# Fitting a helical minibinder to a DUF6197 family protein

How can a binder cover greasy side chains when acids lie right beside them? Burying nonpolar surface is generally favorable, but taking water away from a charge is costly unless a partner replaces it. This site on the DUF6197 family protein of *Rhizobium ruizarguesonis* poses that problem to a 68-residue minibinder.

Target sequence: MNPIRILHVLTQAQELIRDPEHWAKEAYYATACGKIATINTATCFCMAGAVRKVMGTGEDPLPALRILRSLLPNGTHDNTEGPILVWNDFPERTHDEVMELFDKAKELARANAA

Starting binder: NLLKKYIQEFERYTKKLFEFIKENGDKLSKSTNIEYKYQFYDFTQFLLEKIISLKVIIKELIKKELSQ

The two are predicted to dock like this:
Amino acid sequence: MNPIRILHVLTQAQELIRDPEHWAKEAYYATACGKIATINTATCFCMAGAVRKVMGTGEDPLPALRILRSLLPNGTHDNTEGPILVWNDFPERTHDEVMELFDKAKELARANAA
Amino acid sequence: NLLKKYIQEFERYTKKLFEFIKENGDKLSKSTNIEYKYQFYDFTQFLLEKIISLKVIIKELIKKELSQ
Repeated sequence: MNPIRILHVLTQAQELIRDPEHWAKEAYYATACGKIATINTATCFCMAGAVRKVMGTGEDPLPALRILRSLLPNGTHDNTEGPILVWNDFPERTHDEVMELFDKAKELARANAA
Repeated sequence: NLLKKYIQEFERYTKKLFEFIKENGDKLSKSTNIEYKYQFYDFTQFLLEKIISLKVIIKELIKKELSQ
């Protein structure tokens, strides 16, 4: 996946959850009332779910997710998205922190594209 | 403390995974509803990824404590 596509994906994923009411914990995909949903029926997303929603089922989300993971304070260097899920779901995690992480991820994607 | 918190989350998510599979596994094998299959696979993937990451974090925290 090229750096410009990664930047686009991160930008659109951030917009899906810019409204705090659309940001979810403990599932990729949820309804407004917090019940689990699918990629097709969800209105709320965790960070990883938002990226997956933008990319759909036919594209590998890991290149974009690795940018987010690389910014986590205790992330591993494995190829899983699990650290993103744990960070997103921490009880004290705020929506502002999520937006800041996406802002930093977009800065990193821009740098990689230059 | 942080280690105990992650062990509790690991146990909670392991239980969630087993209960989710128990409640839905037979329905999945018999169902032709594609939306239901998507829901099962998507949430199972979420639970598995979370459990794996919690295990890695716990392992690294134990390793750090033993090195002190």

All structures and changes in binding here come from computation, not measurement. Each mutant is made from, and compared with, the current lead, initially the starting binder. Residues belong to the binder unless marked as the target's.

## Aspartate 42 to glutamate, glutamine 45 to leucine

Does helix 2 benefit from a longer acid and a greasier neighbor? The mutant is predicted to bind much more weakly. Asp42 rests against target Tyr29 and Gln45 against target Tyr28, whereas Glu42 only grazes those rings and Leu45 finds no lasting partner.

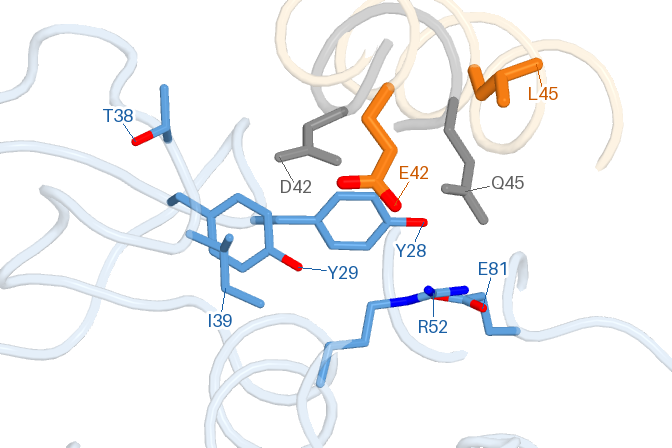
Aspartate 42 to glutamate and glutamine 45 to leucine near target Tyr28 and Tyr29, with old side chains gray, new ones orange and target residues blue. Here and below, any dashes link polar atoms that lie close in one sampled model; the text follows the consensus of the predictions, so the two can differ.

## Tyrosine 6 to phenylalanine, aspartate 42 to glutamate, lysine 50 to phenylalanine

What if the longer acid comes with two phenylalanines? Predicted binding is far weaker, and no reliable placement emerges. Lys50 lies against target Leu85 and Val86 and pairs with target Asp89. Phenylalanine cannot supply that charge, which may contribute.

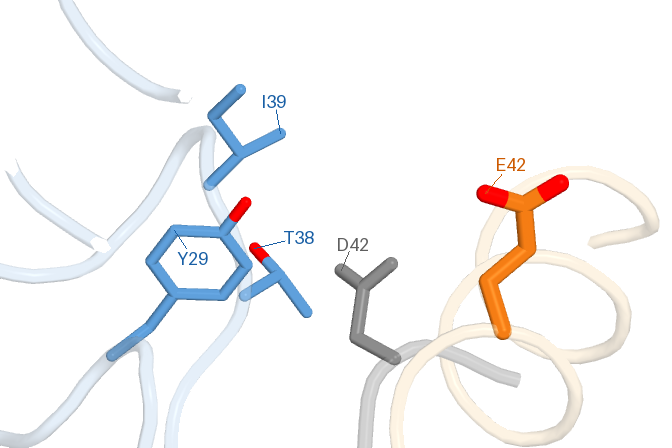
Aspartate 42 to glutamate, overlaid on the current lead's pose near target Tyr29 and Thr38.

## Glutamine 39 to lysine, phenylalanine 46 to lysine

Would two more lysines on helix 2 suit this acid-rich site? They are predicted to weaken binding greatly. Phe46 covers target Glu26, Ala27, Tyr28 and Leu85; Lys46 keeps only the last two and approaches target Arg52, which probably repels it. Lys39 still touches target Ile36 but lacks glutamine's hydrogen bond to its backbone.

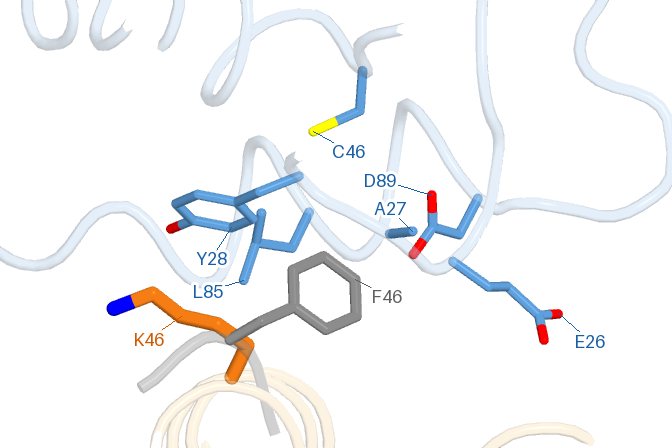
Phenylalanine 46 to lysine among target Glu26, Ala27, Tyr28 and Leu85.

## Glutamate 9 to methionine, glutamine 39 to leucine

What happens when a polar residue on each contacting helix turns nonpolar? Predicted binding is stronger, and this mutant becomes the current lead. Glu9 has no stable partner, but Met9 reaches target Phe90. Leu39 gives up the backbone hydrogen bond and lies across target Ile36, Ala37 and Thr38. Both plausibly bury more nonpolar surface, though neither is tested alone.

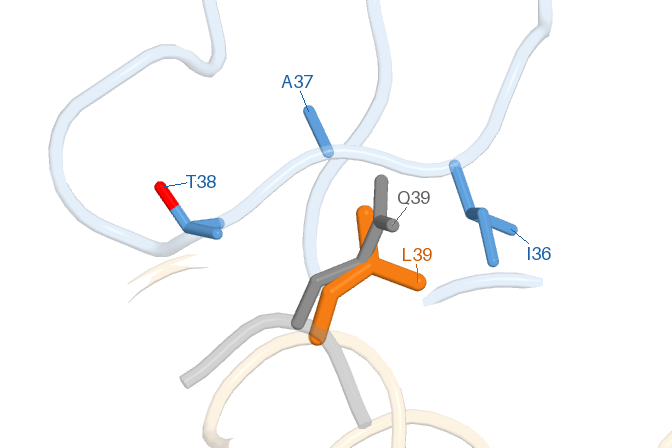
Glutamine 39 to leucine beside target Ile36, Ala37 and Thr38.

## Tyrosine 6 to threonine, glutamate 35 to aspartate, phenylalanine 43 to arginine

Can polar side chains replace two rings while an acid shortens? The mutant underperforms badly in silico. Thr6 loses tyrosine's contacts with target Val86 and Phe90, and Asp35 loses hydrogen bonds to target Thr38 and Asn40. Arg43 bonds to the backbone of target Glu26 but leaves target Ala27, apparently too little compensation.

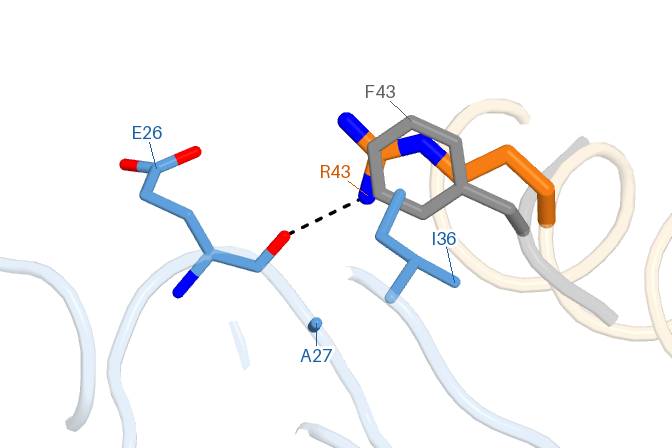
Phenylalanine 43 to arginine near target Glu26, Ala27 and Ile36.

## Methionine 9 to glutamine, phenylalanine 46 to tyrosine

Do hydrogen-bonding groups help if size changes little? This pair is predicted to weaken binding. Tyr46 keeps the ring's contacts and adds hydrogen bonds to target Asp89 and the backbone of target Glu26. Gln9, however, only brushes target Phe90, so losing methionine's packing is the likelier cost.

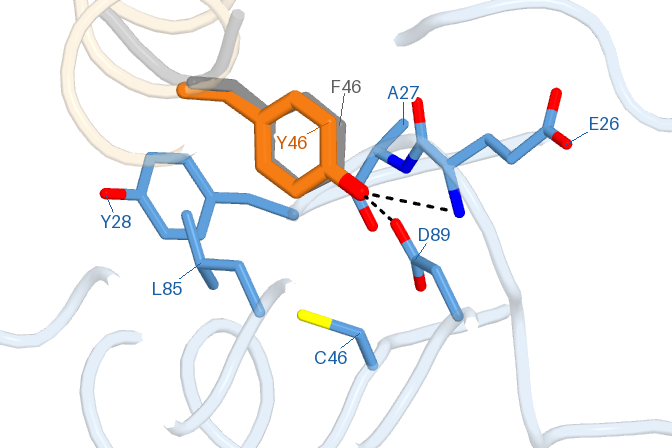
Phenylalanine 46 to tyrosine among target Glu26, Tyr28, Leu85 and Asp89.

## Tyrosine 6 to leucine, arginine 12 to asparagine

How does helix 1 fare with smaller side chains? The mutant is predicted to bind more weakly. Leu6 keeps target Phe90 but misses target Val86, and Asn12 cannot replace arginine's salt bridge to target Glu26. Either loss could matter.

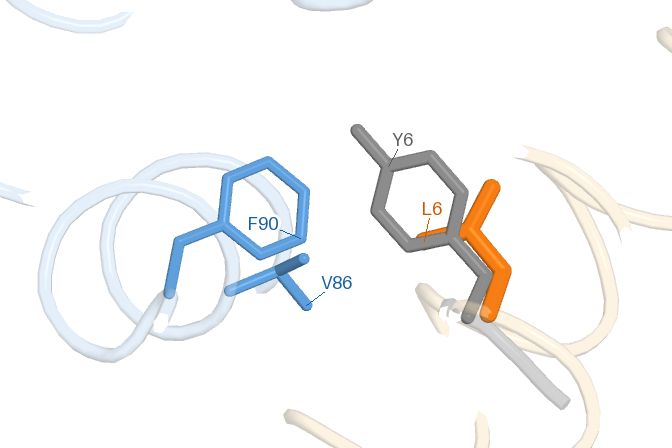
Tyrosine 6 to leucine beside target Val86 and Phe90.

## Tyrosine 13 to phenylalanine, isoleucine 57 to arginine

What if helix 1 sheds a hydroxyl and helix 2 gains a charge? Predicted binding is much weaker, with no trustworthy arrangement of the complex. In the current lead, Tyr13 hydrogen-bonds to target Glu26 and Ile57 skims target Val86. Without new contacts to compare, the cause stays open.

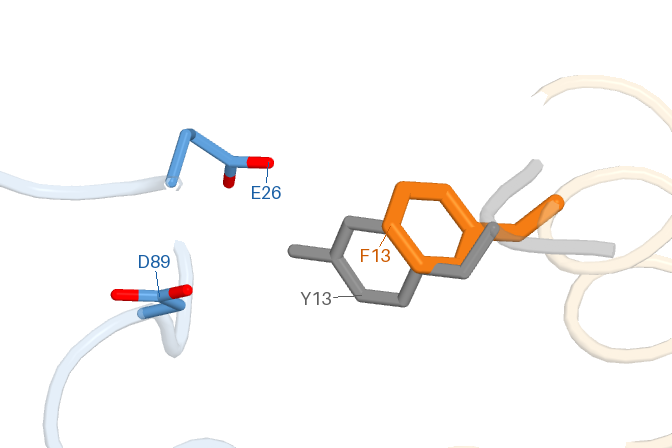
Tyrosine 13 to phenylalanine, overlaid on the current lead's pose near target Glu26 and Asp89.

## Leucine 39 to glycine, isoleucine 52 to phenylalanine, serine 53 to arginine

Does it help to move bulk farther along helix 2? These mutations are predicted to weaken binding sharply. Gly39 abandons target Ile36 and Ala37 and may loosen the helix, while Phe20 also loses target Ile36. Phe52 hardly meets the target. Arg53 keeps serine's contacts with target Gly82 and Pro83 and adds target Val86, without rescuing the mutant.

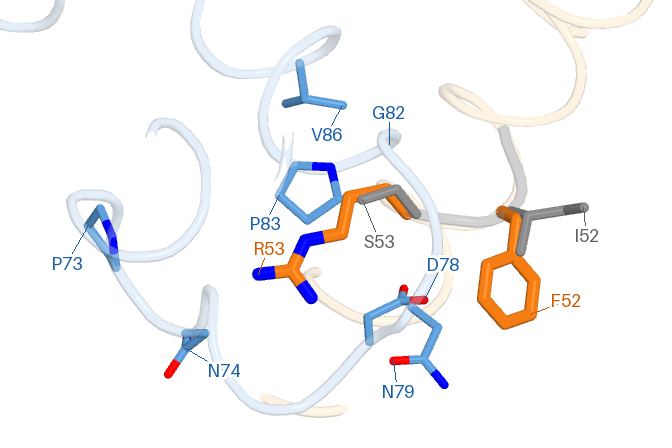
Serine 53 to arginine and isoleucine 52 to phenylalanine near target Asp78, Gly82, Pro83 and Val86.

## Lysine 16 to glutamate, serine 53 to lysine, glutamate 60 to arginine

What comes of reversing two charges and adding another? The mutant is predicted to bind far more weakly and cannot be placed with confidence. Glu16 would put an acid near target Glu26, Lys53 might crowd target Gly82 and Pro83, and Glu60's hydrogen bond to target Thr76 is removed. Any of these could contribute.

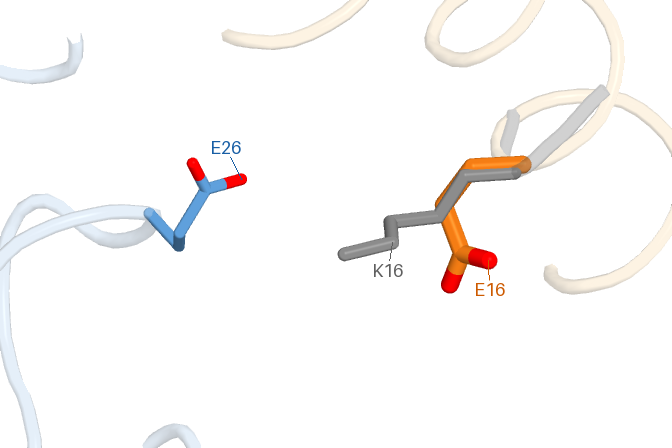
Lysine 16 to glutamate, overlaid on the current lead's pose near target Glu26.

## Leucine 2 to phenylalanine, leucine 54 to glutamine

Can one leucine become aromatic and another polar? Predicted binding is much weaker. Near the start of helix 1, Phe2 loses leucine's contact with target Phe90. On helix 2, Gln54 scarcely reaches target Val86, whose methyl groups probably suit leucine better than an amide.

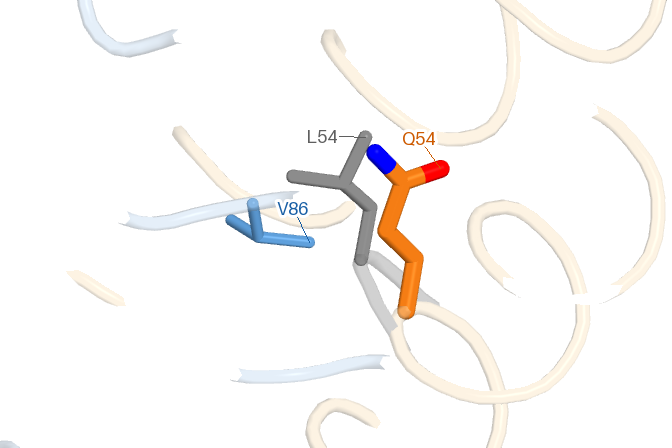
Leucine 54 to glutamine beside target Val86.

## Arginine 12 to histidine, leucine 39 to phenylalanine, leucine 54 to phenylalanine

Would rings serve at these positions? The mutant underperforms in silico. His12 drops the salt bridge to target Glu26. Phe39 touches target Ile36 but no longer target Ala37 or Thr38, and Phe54 simply keeps target Val86, so the larger side chains find no additional partners.

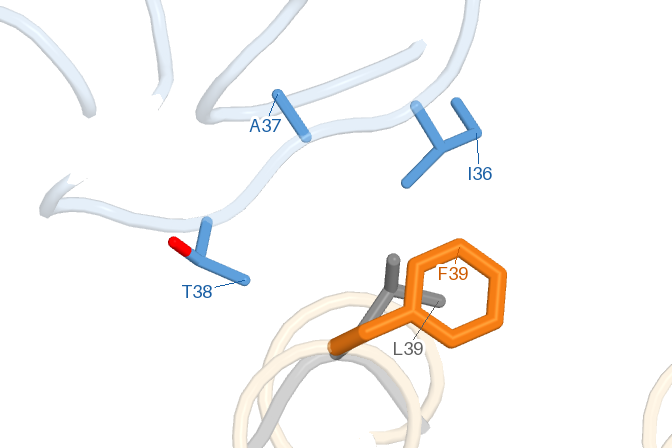
Leucine 39 to phenylalanine beside target Ile36, Ala37 and Thr38.

## Lysine 5 to isoleucine, tyrosine 13 to tryptophan, glutamate 35 to glutamine

What if two charges go and a ring grows? Predicted binding is essentially unchanged, and the current lead stays. Ile5 trades a salt bridge with target Glu92 for packing against target Phe90 and Pro91. Trp13 loses the hydrogen bond to target Glu26, and Gln35 those to target Thr38 and Asn40. The new packing may offset these losses, or the polar links may be worth little.

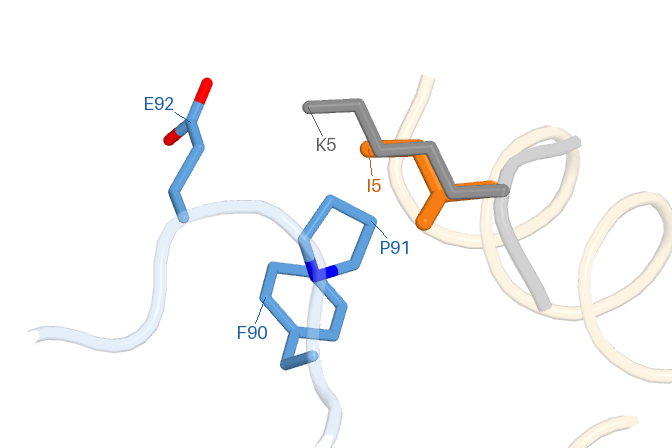
Lysine 5 to isoleucine near target Phe90, Pro91 and Glu92.

## Tyrosine 13 to threonine, glutamate 49 to leucine, serine 53 to alanine

How does removing a ring from helix 1 combine with a less polar helix 2? The mutant is predicted to bind more tightly and becomes the current lead. Leu49 settles against target Glu81, where an acid risks repulsion. Ala53 keeps serine's contacts with target Gly82 and Pro83, and alanine generally favors helices. Thr13 lets go of target Glu26, so that hydrogen bond seems dispensable here. The gain cannot be assigned to one mutation.

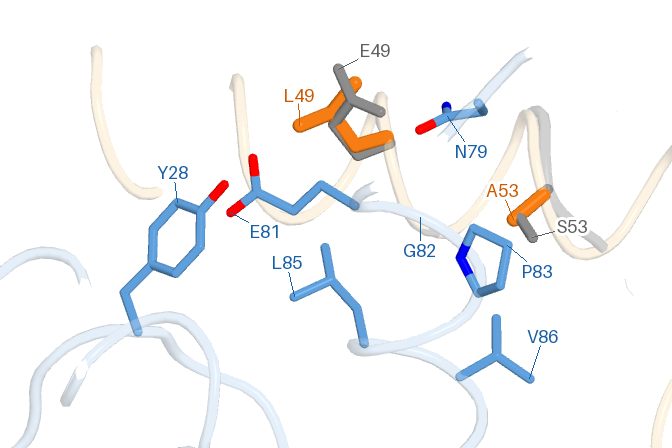
Serine 53 to alanine and glutamate 49 to leucine near target Glu81, Gly82 and Pro83.

## Tyrosine 38 to glutamate, phenylalanine 46 to tyrosine, serine 67 to alanine

How does Tyr46 fare with Met9 present and two other changes on helix 2? Predicted binding is about level, so the mutations are not kept. Positions 38 and 67 have no stable target contact before or after. Tyr46 again hydrogen-bonds to target Glu26 and Asp89, perhaps just repaying the cost of dehydrating its hydroxyl. This supports Gln9 as the earlier liability.

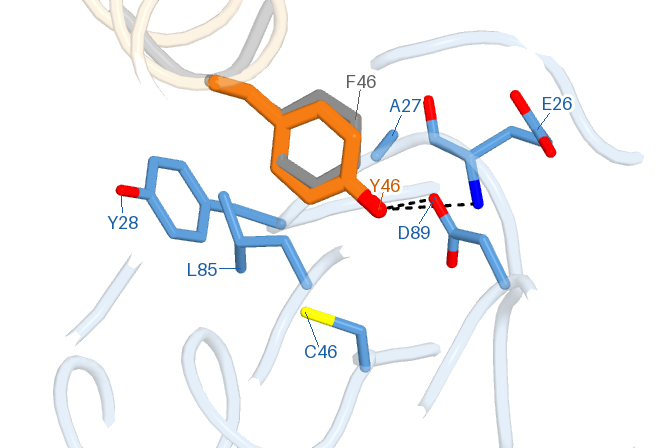
Phenylalanine 46 to tyrosine among target Glu26, Ala27, Tyr28 and Asp89.

## Phenylalanine 43 to aspartate, phenylalanine 46 to tryptophan, valine 56 to proline

What do an acid, a larger ring and a proline do to helix 2? They are predicted to weaken binding greatly. Asp43 leaves target Ala27 and Ile36, and Phe20 and Leu39 lose target Ile36 too, suggesting that a nonpolar cluster comes apart. Trp46 keeps phenylalanine's partners. Pro56 still meets target His77 but may distort the helix.

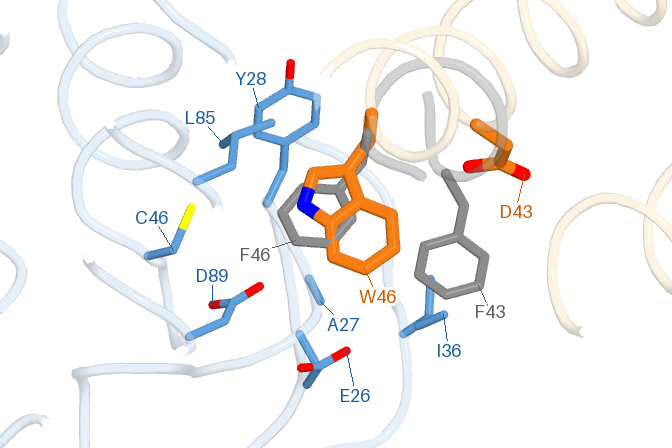
Phenylalanine 46 to tryptophan and phenylalanine 43 to aspartate near target Ala27, Tyr28, Ile36 and Leu85.

## What this target wants from a binder

The best design carries glutamate 9 to methionine, tyrosine 13 to threonine, glutamine 39 to leucine, glutamate 49 to leucine and serine 53 to alanine. It is predicted to bind far more tightly than the starting binder, with a confidently modelled interface.

Final binder: NLLKKYIQMFERTTKKLFEFIKENGDKLSKSTNIEYKYLFYDFTQFLLLKIIALKVIIKELIKKELSQ

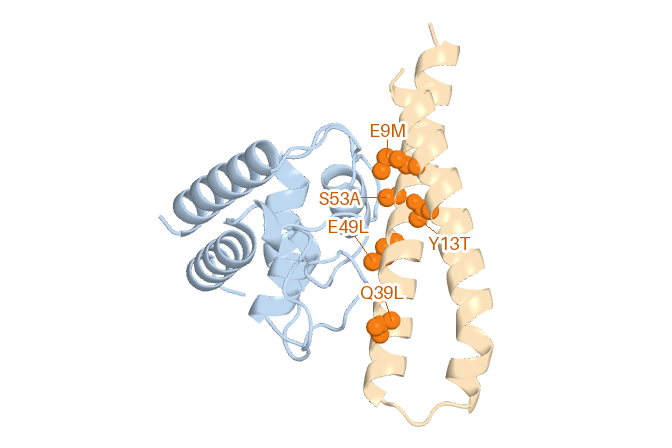
The final complex, with the target pale blue, the binder pale orange and side chains that differ from the start as orange spheres.

The predictions favor nonpolar cover over three target patches. Phe20, Leu39 and Phe43 gather around target Ile36. Leu2, Tyr6 and Met9 cover target Phe90, with Leu54 and Ile57 on nearby target Val86. Phenylalanine or tyrosine at position 46 spans target Ala27, Tyr28 and Leu85. Alongside these, they favor an uncharged Leu49 by target Glu81, a small Ala53 against target Gly82 and Pro83, and positive partners for target acids: Arg12, Lys16 and Lys50 for target Glu26, with Lys50 also serving target Asp89.

Because the mutations come in groups, individual warnings are inferences. The predictions disfavor mutants with charges at 43 or 46, long basic side chains at 53, glutamine at 9 or 54, glutamate at 42, or glycine or proline within helix 2. They also disfavor those that remove the positive charge at 12, 16 or 50. Extra hydrogen bonds bring no clear predicted gain, while close nonpolar packing with the nearby acids still paired fares best.